Mutating a nanobody against a Death-on-curing protein

The target was a Death-on-curing protein from Alphaproteobacteria, a member of a family known from bacterial toxin-antitoxin systems. The site combined a loop rich in polar groups with neighbouring helices that offered both charged and hydrophobic side chains.

The target sequence: MDEPAIQGRPYVNPPLQAVLDLHGELLAEHGGAPGIRDPGALEASLARPYQLIAYGDERLTIFDLGAAVCASVCRNHPFVDGNKRAAFVALGLVLGLNGFELDAAEREAADIILAFAAGTLTEEALRDWVANHAFDIG

The starting nanobody: EVQLVESGGGLVQPGRSLTLSCAASGFTFSDYLAGWYRQAPGKQRELVAAIVNGLISYADSVKGRFTISRDNAKNSIYLQMNSLRPEDTALYYCAAMSWQSDYDEYWGQGTQVTVSS

Predicted structure:
């Protein structure tokens, strides 16, 4: 059984329950209808890093994985509401569990993700933004 | 009541210019991503231009010819359309999209732009 690895380190994926719990907390604090619209879509979105690792080259980074999960949640709309906020949570978990943190104002991150969701930003541009704003927790 | 009202469409010759306007009421545009989309007959709706705070985006087909701007005092956005081409013919929609809610998305009724000799 091969464990997933990226850049020579074991990769740690966000647990499904952690995303559910944090999404629920965000809705309780900031509003929106709770619930999961499509549990399979959520599972597929969180599985995206494993797909990329399986087929990716050695230049694949944590930032690629974080951006891909963020993009997948935005596209697949697994929750009833708050999918953009859930995408942000998922991005933060991919980075944090793997030794990184965003060094950007929360409003700036929100604007970038909103632009992606609206179709005004490509997934490649989202990844570049993540790579340029991620900070190694060293 | 939330409304987005587009204006400024019309029939123009190729190479000419038009300015589209979109006025919002019932909410504050500056808190949203605001944008222009268009739909030609038989085609899917496509992004033309959008603005959220300092981020501005254009479709490749309009870069260098169209300019989006926002006037917060008038709670409005504009699309300056220069060097118009027949392929720019479409119904142009103003739209606003919220960070907080996937259901907090507003669309205008559209204004027709026809570019023909």
């Amino acid at each position: 059984m091969d464990e997933p690895a990226i850049q020579g380190r074991p990769y740690v994926n966000p647990p499904l329950q952690a995303v559910l719990d944090l999404h629920g907390e965000l809705l309780a604090e900031h509003g929106g209808a709770p619930g999961i619209r499509d549990p399979g879509a959520l599972e597929a979105s969180l599985a995206r890093p494993y797909q990329l690792i399986a087929y990716g080259d050695e230049r694949l980074t944590i930032f690629d994985l974080g951006a891909a999960v963020c993009a997948s949640v935005c596209r697949n709309h697994p929750f009833v509401d708050g999918n953009k906020r859930a995408a942000f949570v998922a991005l933060g978990l991919v980075l944090g569990l793997n030794g990184f943190e965003l060094d950007a104002a929360e409003r700036e991150a929100a604007d970038i993700i909103l632009a992606f969701a609206a179709g005004t930003l490509t997934e490649e541009a989202l990844r570049d933004w993540v790579a340029n704003h991620a900070f190694d927790i060293g | 009541e939330v409304q987005l009202v587009e204006s400024g469409g019309g029939l123009v010759q190729p190479g000419r210019s038009l300015t589209l306007s979109c006025a919002a009421s019932g909410f504050t545009f500056s808190d949203y991503l605001a944008g222009w989309y268009r739909q030609a007959p038989g085609k899917q709706r496509e992004l033309v231009a959008a603005i959220v705070n300092g981020l501005i985006s254009y479709a490749d087909s309009v870069k260098g010819r169209f300019t989006i701007s926002r006037d917060n005092a008038k709670n409005s956005i504009y699309l300056q359309m220069n060097s118009l081409r027949p392929e720019d013919t479409a119904l142009y929609y103003c739209a606003a999209m919220s960070w907080q809610s996937d259901y907090d998305e507003y669309w205008g009724q559209g204004t027709q732009v026809t570019v023909s000799s």

Every structure here was predicted, and every verdict on binding was computed from those structures rather than measured. Residues are numbered sequentially along each chain, not by an antibody scheme.

In the starting model, the binder's CDR3 lay along target V80 to R85, with binder W99 nestled among target K84, R85, F88, A110, I113 and L114. CDR1, CDR2 and nearby framework residues covered the target from D111 to T120. A script made each mutant from the best design so far, which we will call the template.

We begin with L55F+S98V, for which predicted affinity fell sharply. In the template, CDR2 residue L55 rested against target I112, and CDR3 residue S98 made a backbone hydrogen bond to target K84. The mutant could not be placed reliably, so there were no new contacts to explain the loss.

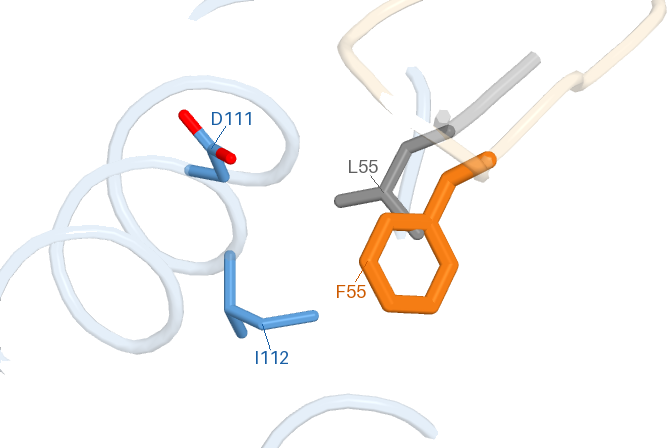
L55F is shown near target D111 and I112, with the old side chain gray, the new one orange and the target's residues blue. Each close-up shows one of several predicted models, with close polar atoms joined by dashes; the text follows the consensus of the predictions, so the two can differ.

With N53G+S57G, predicted affinity rose. These CDR2 residues had hydrogen-bonded to target D111 and the backbone of target T120, respectively, and the glycines only grazed those partners. Binder V52 gained packing against target L114 and A115, and binder D102 against target H77, although binder L33 and A50 lost some contact. Perhaps trimming the side chains let CDR2 settle more comfortably on the helix. This mutant became the template.

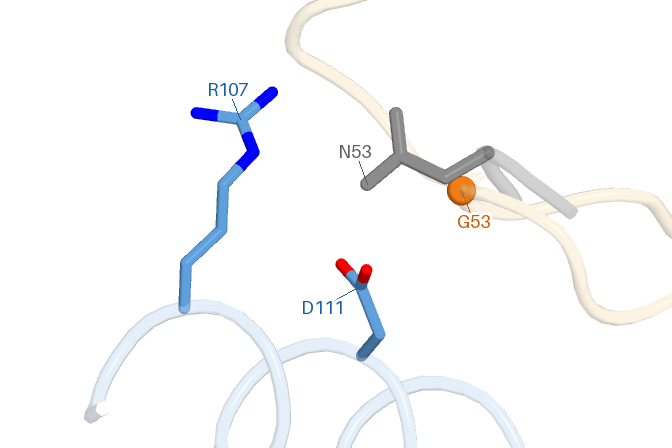
N53G is shown beside target R107 and D111.

S98D+W99S brought a steep fall in predicted affinity and left no trustworthy pose. Serine could hardly replace the broad packing of the CDR3 tryptophan, which made W99S a natural suspect, though the new charge at binder position 98 may also have mattered.

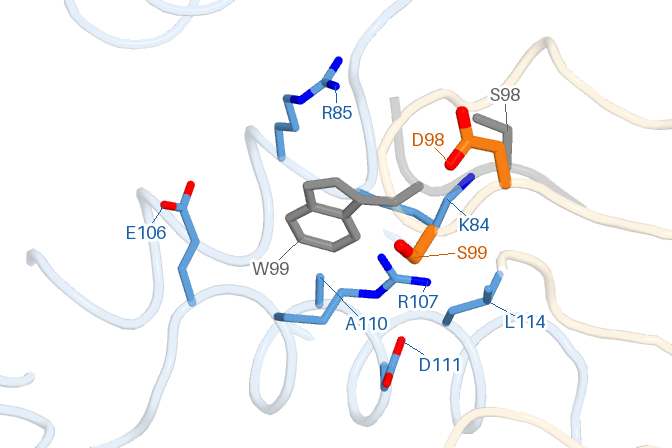
S98D and W99S are shown with target residues including K84, R85, A110 and L114.

Predicted affinity also dropped far for S30D+A50V+S98T. Binder S30 in CDR1 and A50 in CDR2 had only brushed target R107 and T120, respectively, while S98 bonded through its backbone to target K84. Branched side chains can constrain a backbone, but without a dependable model the cause stayed open.

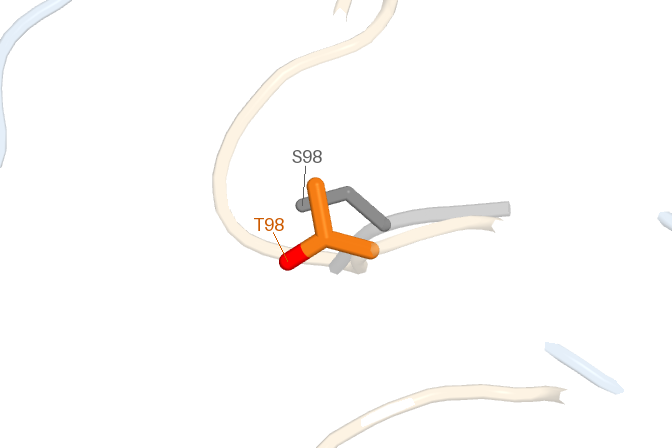
S98T is shown with no target residue close enough to be drawn.

Next came A34G+Y103L, and predicted affinity rose. Binder position 34, in CDR1, had no steady target contact before or after. In CDR3, the tyrosine had packed against target V80 and D81 and hydrogen-bonded to the V80 backbone, whereas leucine kept only the packing on D81. The contacts did not explain the gain, but both mutations passed into the template.

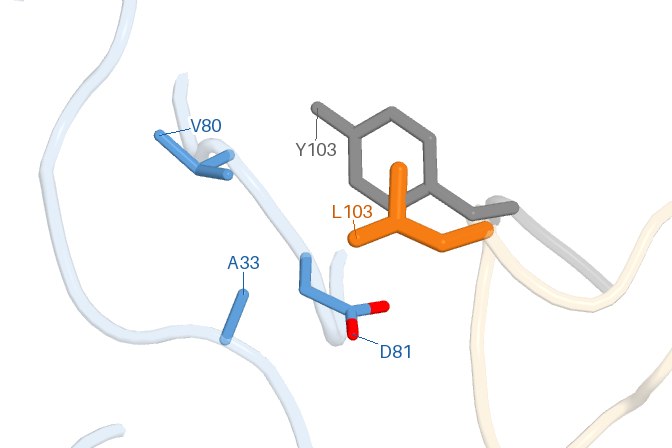
Y103L is shown with target A33, V80 and D81.

G53N+L55H+L103M lowered predicted affinity. The restored asparagine recovered its hydrogen bond to target D111, but histidine at binder position 55 left target D111 and I112 for A115, and methionine at 103 moved from target D81 to A33. Binder V52 also lost target L114. The recovered bond apparently did not make up for the rearranged packing.

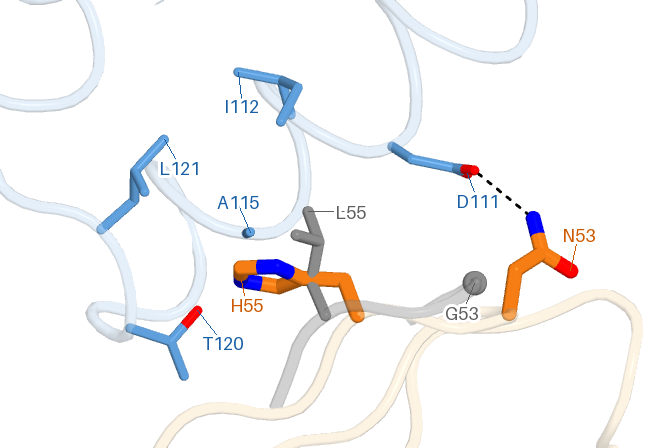
G53N and L55H are shown with target D111, I112, A115, T120 and L121.

For G57S+Q100Y+L103K, predicted affinity fell. The CDR3 tyrosine kept the backbone hydrogen bond to target R85 and added packing against target H30 and R85. However, the lysine scarcely reached target D81 despite their opposite charges, and the serine only skimmed target T120. Binder S101 lost its hydrogen bond to D81, and binder L47 and V52 lost packing, which together may have outweighed the new contacts.

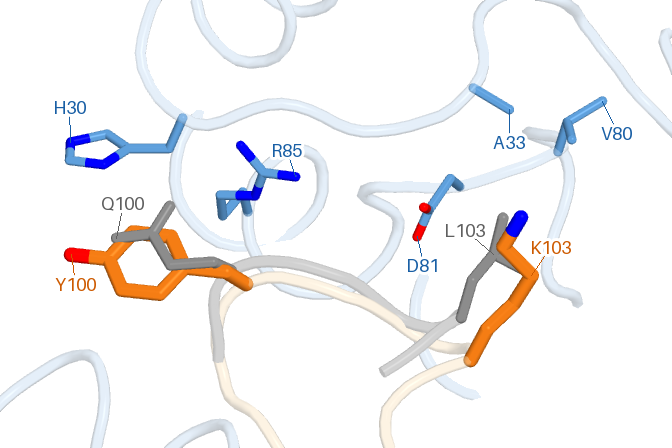
Q100Y and L103K are shown with target H30, A33, V80, D81 and R85.

Y32R+M97L+Q100Y raised predicted affinity and became the template. Binder Y100 again lay against target H30 and R85, whose flat side-chain groups suit an aromatic ring. In CDR3, L97 packed against target A118, which methionine had only brushed, while R32 in CDR1 made no steady contact, like the tyrosine before it. Binder E105 gained a salt bridge to target K84, although binder W99 lost target L114 and binder D102 lost target H77. The new packing and charge pairing plausibly helped, but no single mutation could be credited.

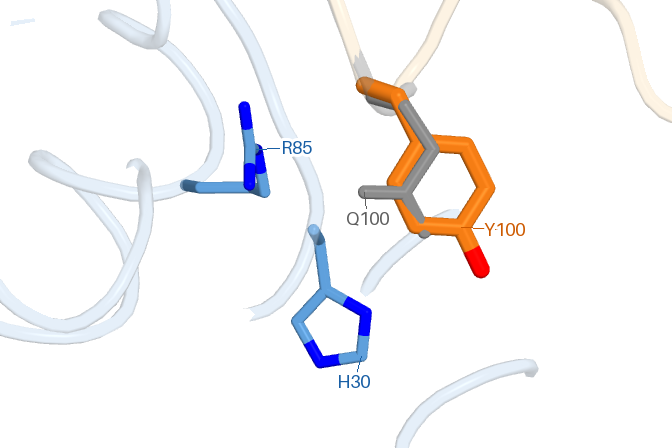
Q100Y is shown beside target H30 and R85.

A large fall in predicted affinity followed L97N+S98Y+S101T. The backbone bond from binder position 98 to target K84 survived, and T101 kept the hydrogen bond to target D81 while adding a backbone bond to K84. But polar N97 gave up the packing on target A118, and binder E105 lost its salt bridge. Those losses may have counted for more than the packing gained by binder V52, W99 and D102.

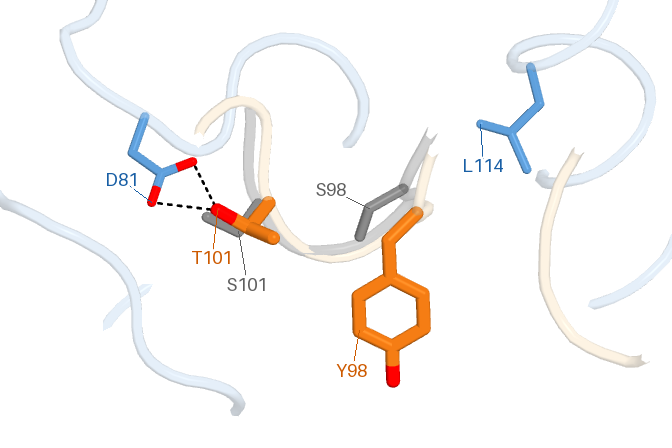
S98Y and S101T are shown with target D81 and L114.

With W99Y+Y100T, predicted affinity fell. Tyrosine at binder position 99 kept much of the tryptophan's packing, but exchanged target F88 for L114. Threonine at 100 held the backbone bond to target R85 while losing the packing on H30 and R85. The smaller side chains seemed to fill this surface less well.

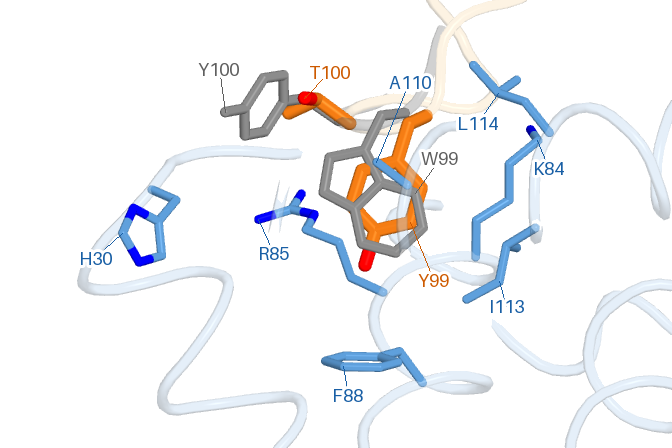
W99Y and Y100T are shown with target residues including H30, R85, F88 and L114.

W99Y+D102N sent predicted affinity down sharply. Binder Y99 again missed target F88. In CDR3, asparagine preserved the aspartate's hydrogen bonds to target D81, G82 and N83 and added one to the V80 backbone. Being neutral, it removed a close like-charge pairing with D81, but also the salt bridge to target K84. The result suggested that the negative charge was worth keeping, although D102N was never tried alone.

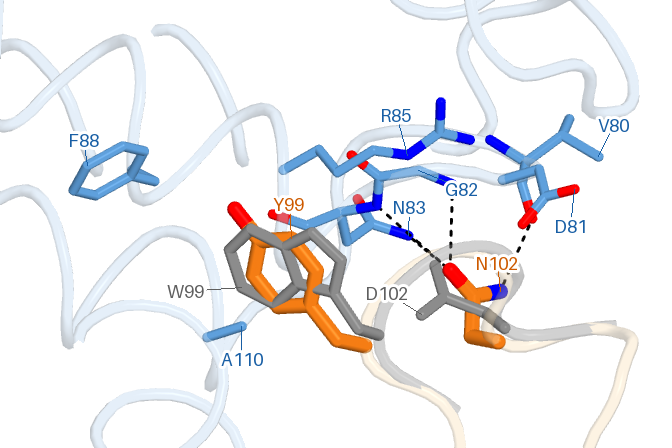
W99Y and D102N are shown with target residues including V80, D81, G82, N83 and F88.

For L33I+Y100F+L103Y, the predicted loss of affinity was large. Binder L33 in CDR1 had rested on target L114 and A118, Y100 on target H30 and R85, and L103 on target D81. No convincing complex emerged, so the damage could not be traced to any of these contacts.

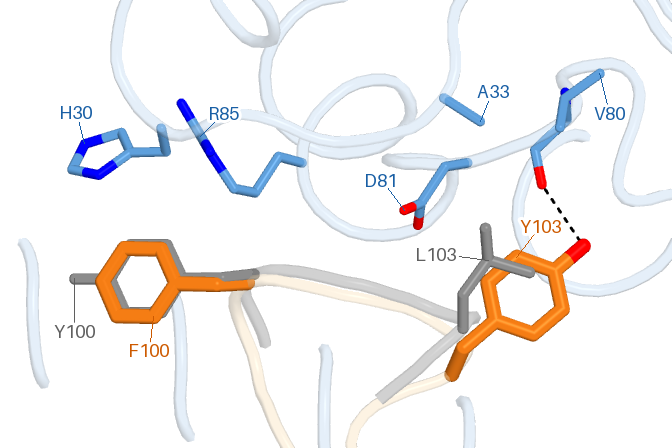
Y100F and L103Y are shown with target H30, A33, V80, D81 and R85.

Predicted affinity declined with W99Y+Y100L. Leucine at binder position 100 retained both packing and the backbone bond with target R85, but did not reach target H30, and Y99 once more traded target F88 for L114. A new backbone hydrogen bond from binder S30 to target R107 apparently did not compensate.

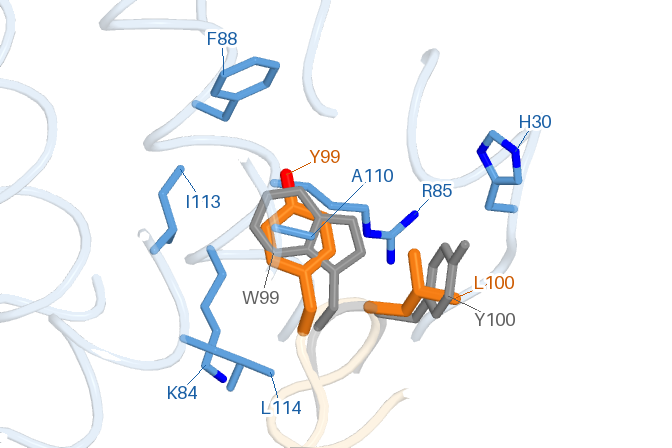
W99Y and Y100L are shown with target residues including H30, R85, F88 and L114.

D31Q+W99Q cut predicted affinity steeply, and the binder's placement became uncertain. D31 in CDR1 had made only glancing contact with target R107, whereas W99 had been surrounded by target side chains. Replacing its rigid ring with a flexible, polar glutamine seemed the likelier cause.

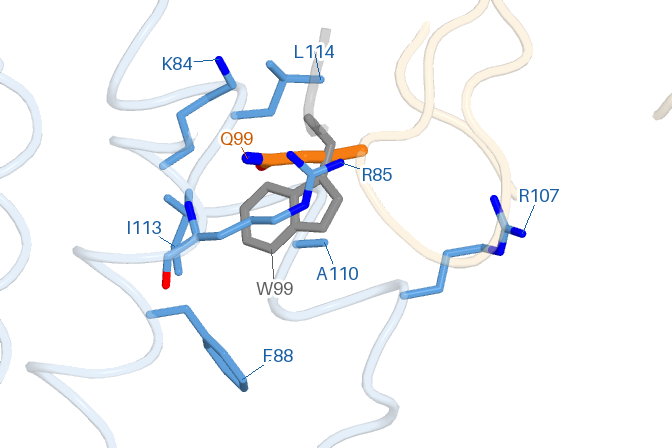
W99Q is shown among target residues including K84, R85, F88 and I113.

After G53L+S101D, predicted affinity was far lower, again without a reliable pose. Binder G53 had sat just within reach of target D111, and S101 had hydrogen-bonded to target D81. Leucine might have crowded the first acid, or aspartate repelled the second.

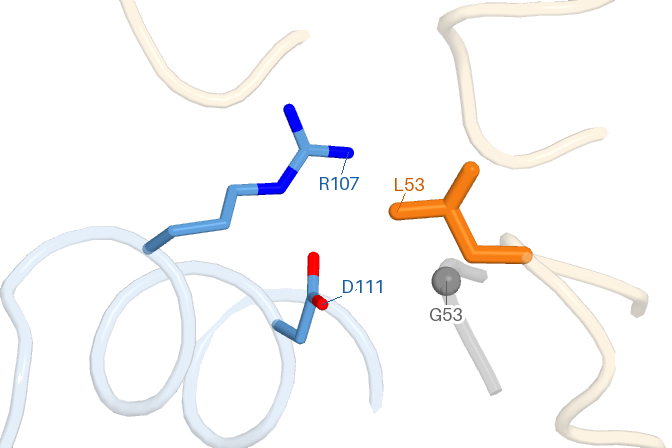
G53L is shown beside target R107 and D111.

V52Y+L97V likewise produced a large drop in predicted affinity. V52 in CDR2 had fitted against target D111 and L114, and binder L97 against target A118. Tyrosine may have been too bulky, or valine too short, but the model was too uncertain to tell.

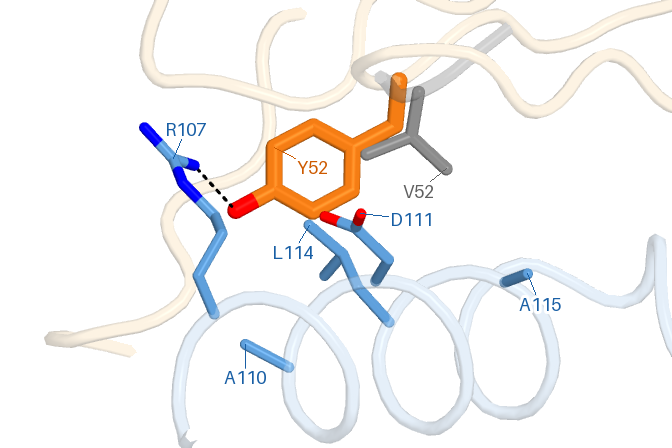
V52Y is shown with target R107, A110, D111, L114 and A115.

With G57I+Y100F, predicted affinity fell a long way. Phenylalanine reproduced the tyrosine's contacts with target H30 and R85, and isoleucine added packing on target T120 and L121. Binder L33, W99 and D102 also gained contacts, but binder L47 lost target G119 and binder V52 lost target L114. Bulk at position 57 may have shifted this side of the interface, though a role for the missing hydroxyl could not be excluded.

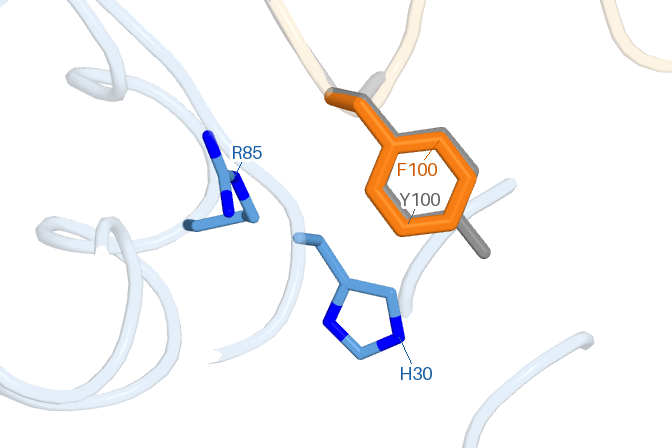
Y100F is shown beside target H30 and R85.

L97M+W99Y+Y100L reduced predicted affinity. Methionine still packed against target A118, but Y99 lacked target F88 and L100 lacked target H30. The salt bridge from binder E105 to target K84 also disappeared. It had survived W99Y+Y100L, which suggested that binder L97 helped support it indirectly.

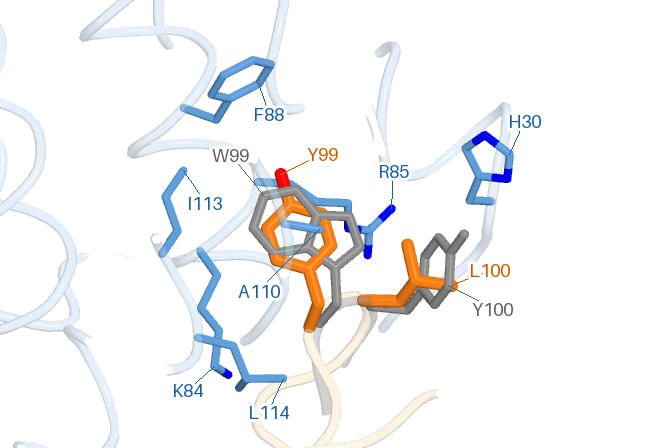
W99Y and Y100L are shown with target residues including H30, K84, R85 and F88.

The best design overall was therefore Y32R+A34G+N53G+S57G+M97L+Q100Y+Y103L. Its predicted affinity was far above that of the starting nanobody, and its interface was modelled with confidence.

Its sequence: EVQLVESGGGLVQPGRSLTLSCAASGFTFSDRLGGWYRQAPGKQRELVAAIVGGLIGYADSVKGRFTISRDNAKNSIYLQMNSLRPEDTALYYCAALSWYSDLDEYWGQGTQVTVSS

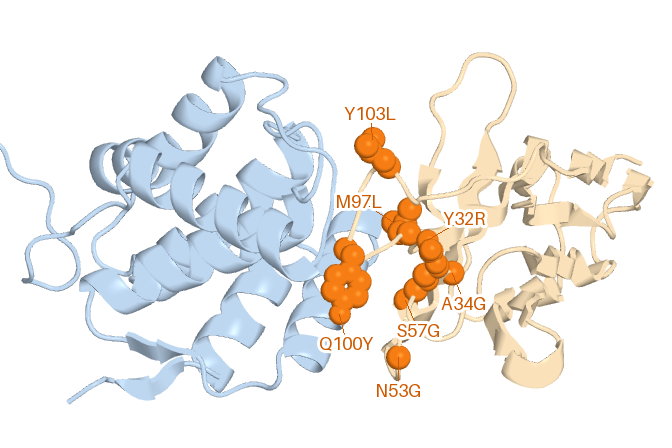
The whole final complex is shown with the target pale blue, the binder pale orange and the side chains that differ from the start as orange spheres.

So what did this target want from a binder? The predictions favored an interface carried by CDR3, with tryptophan at 99 reaching target F88 and tyrosine at 100 lying against target H30 and R85. Beside them, the best design had a small hydrogen-bonding residue at 101 for target D81, and acidic residues at 102 and 105 for target K84. Leucines at binder positions 33, 47, 55, 97 and 103, with valine at 52, supplied the surrounding packing, while framework Y37 hydrogen-bonded to the backbone of target A118. At binder positions 53 and 57, the predictions preferred a pair of glycines, even at the cost of hydrogen bonds.

They argued against shrinking binder W99, losing the ring at 100, neutralizing D102, placing an acid at 101 or adding bulk at 52, 53 or 57. Every mutant that replaced binder S98 also fell sharply in predicted affinity. Because these mutations always came in combinations, each warning remains an inference about its position.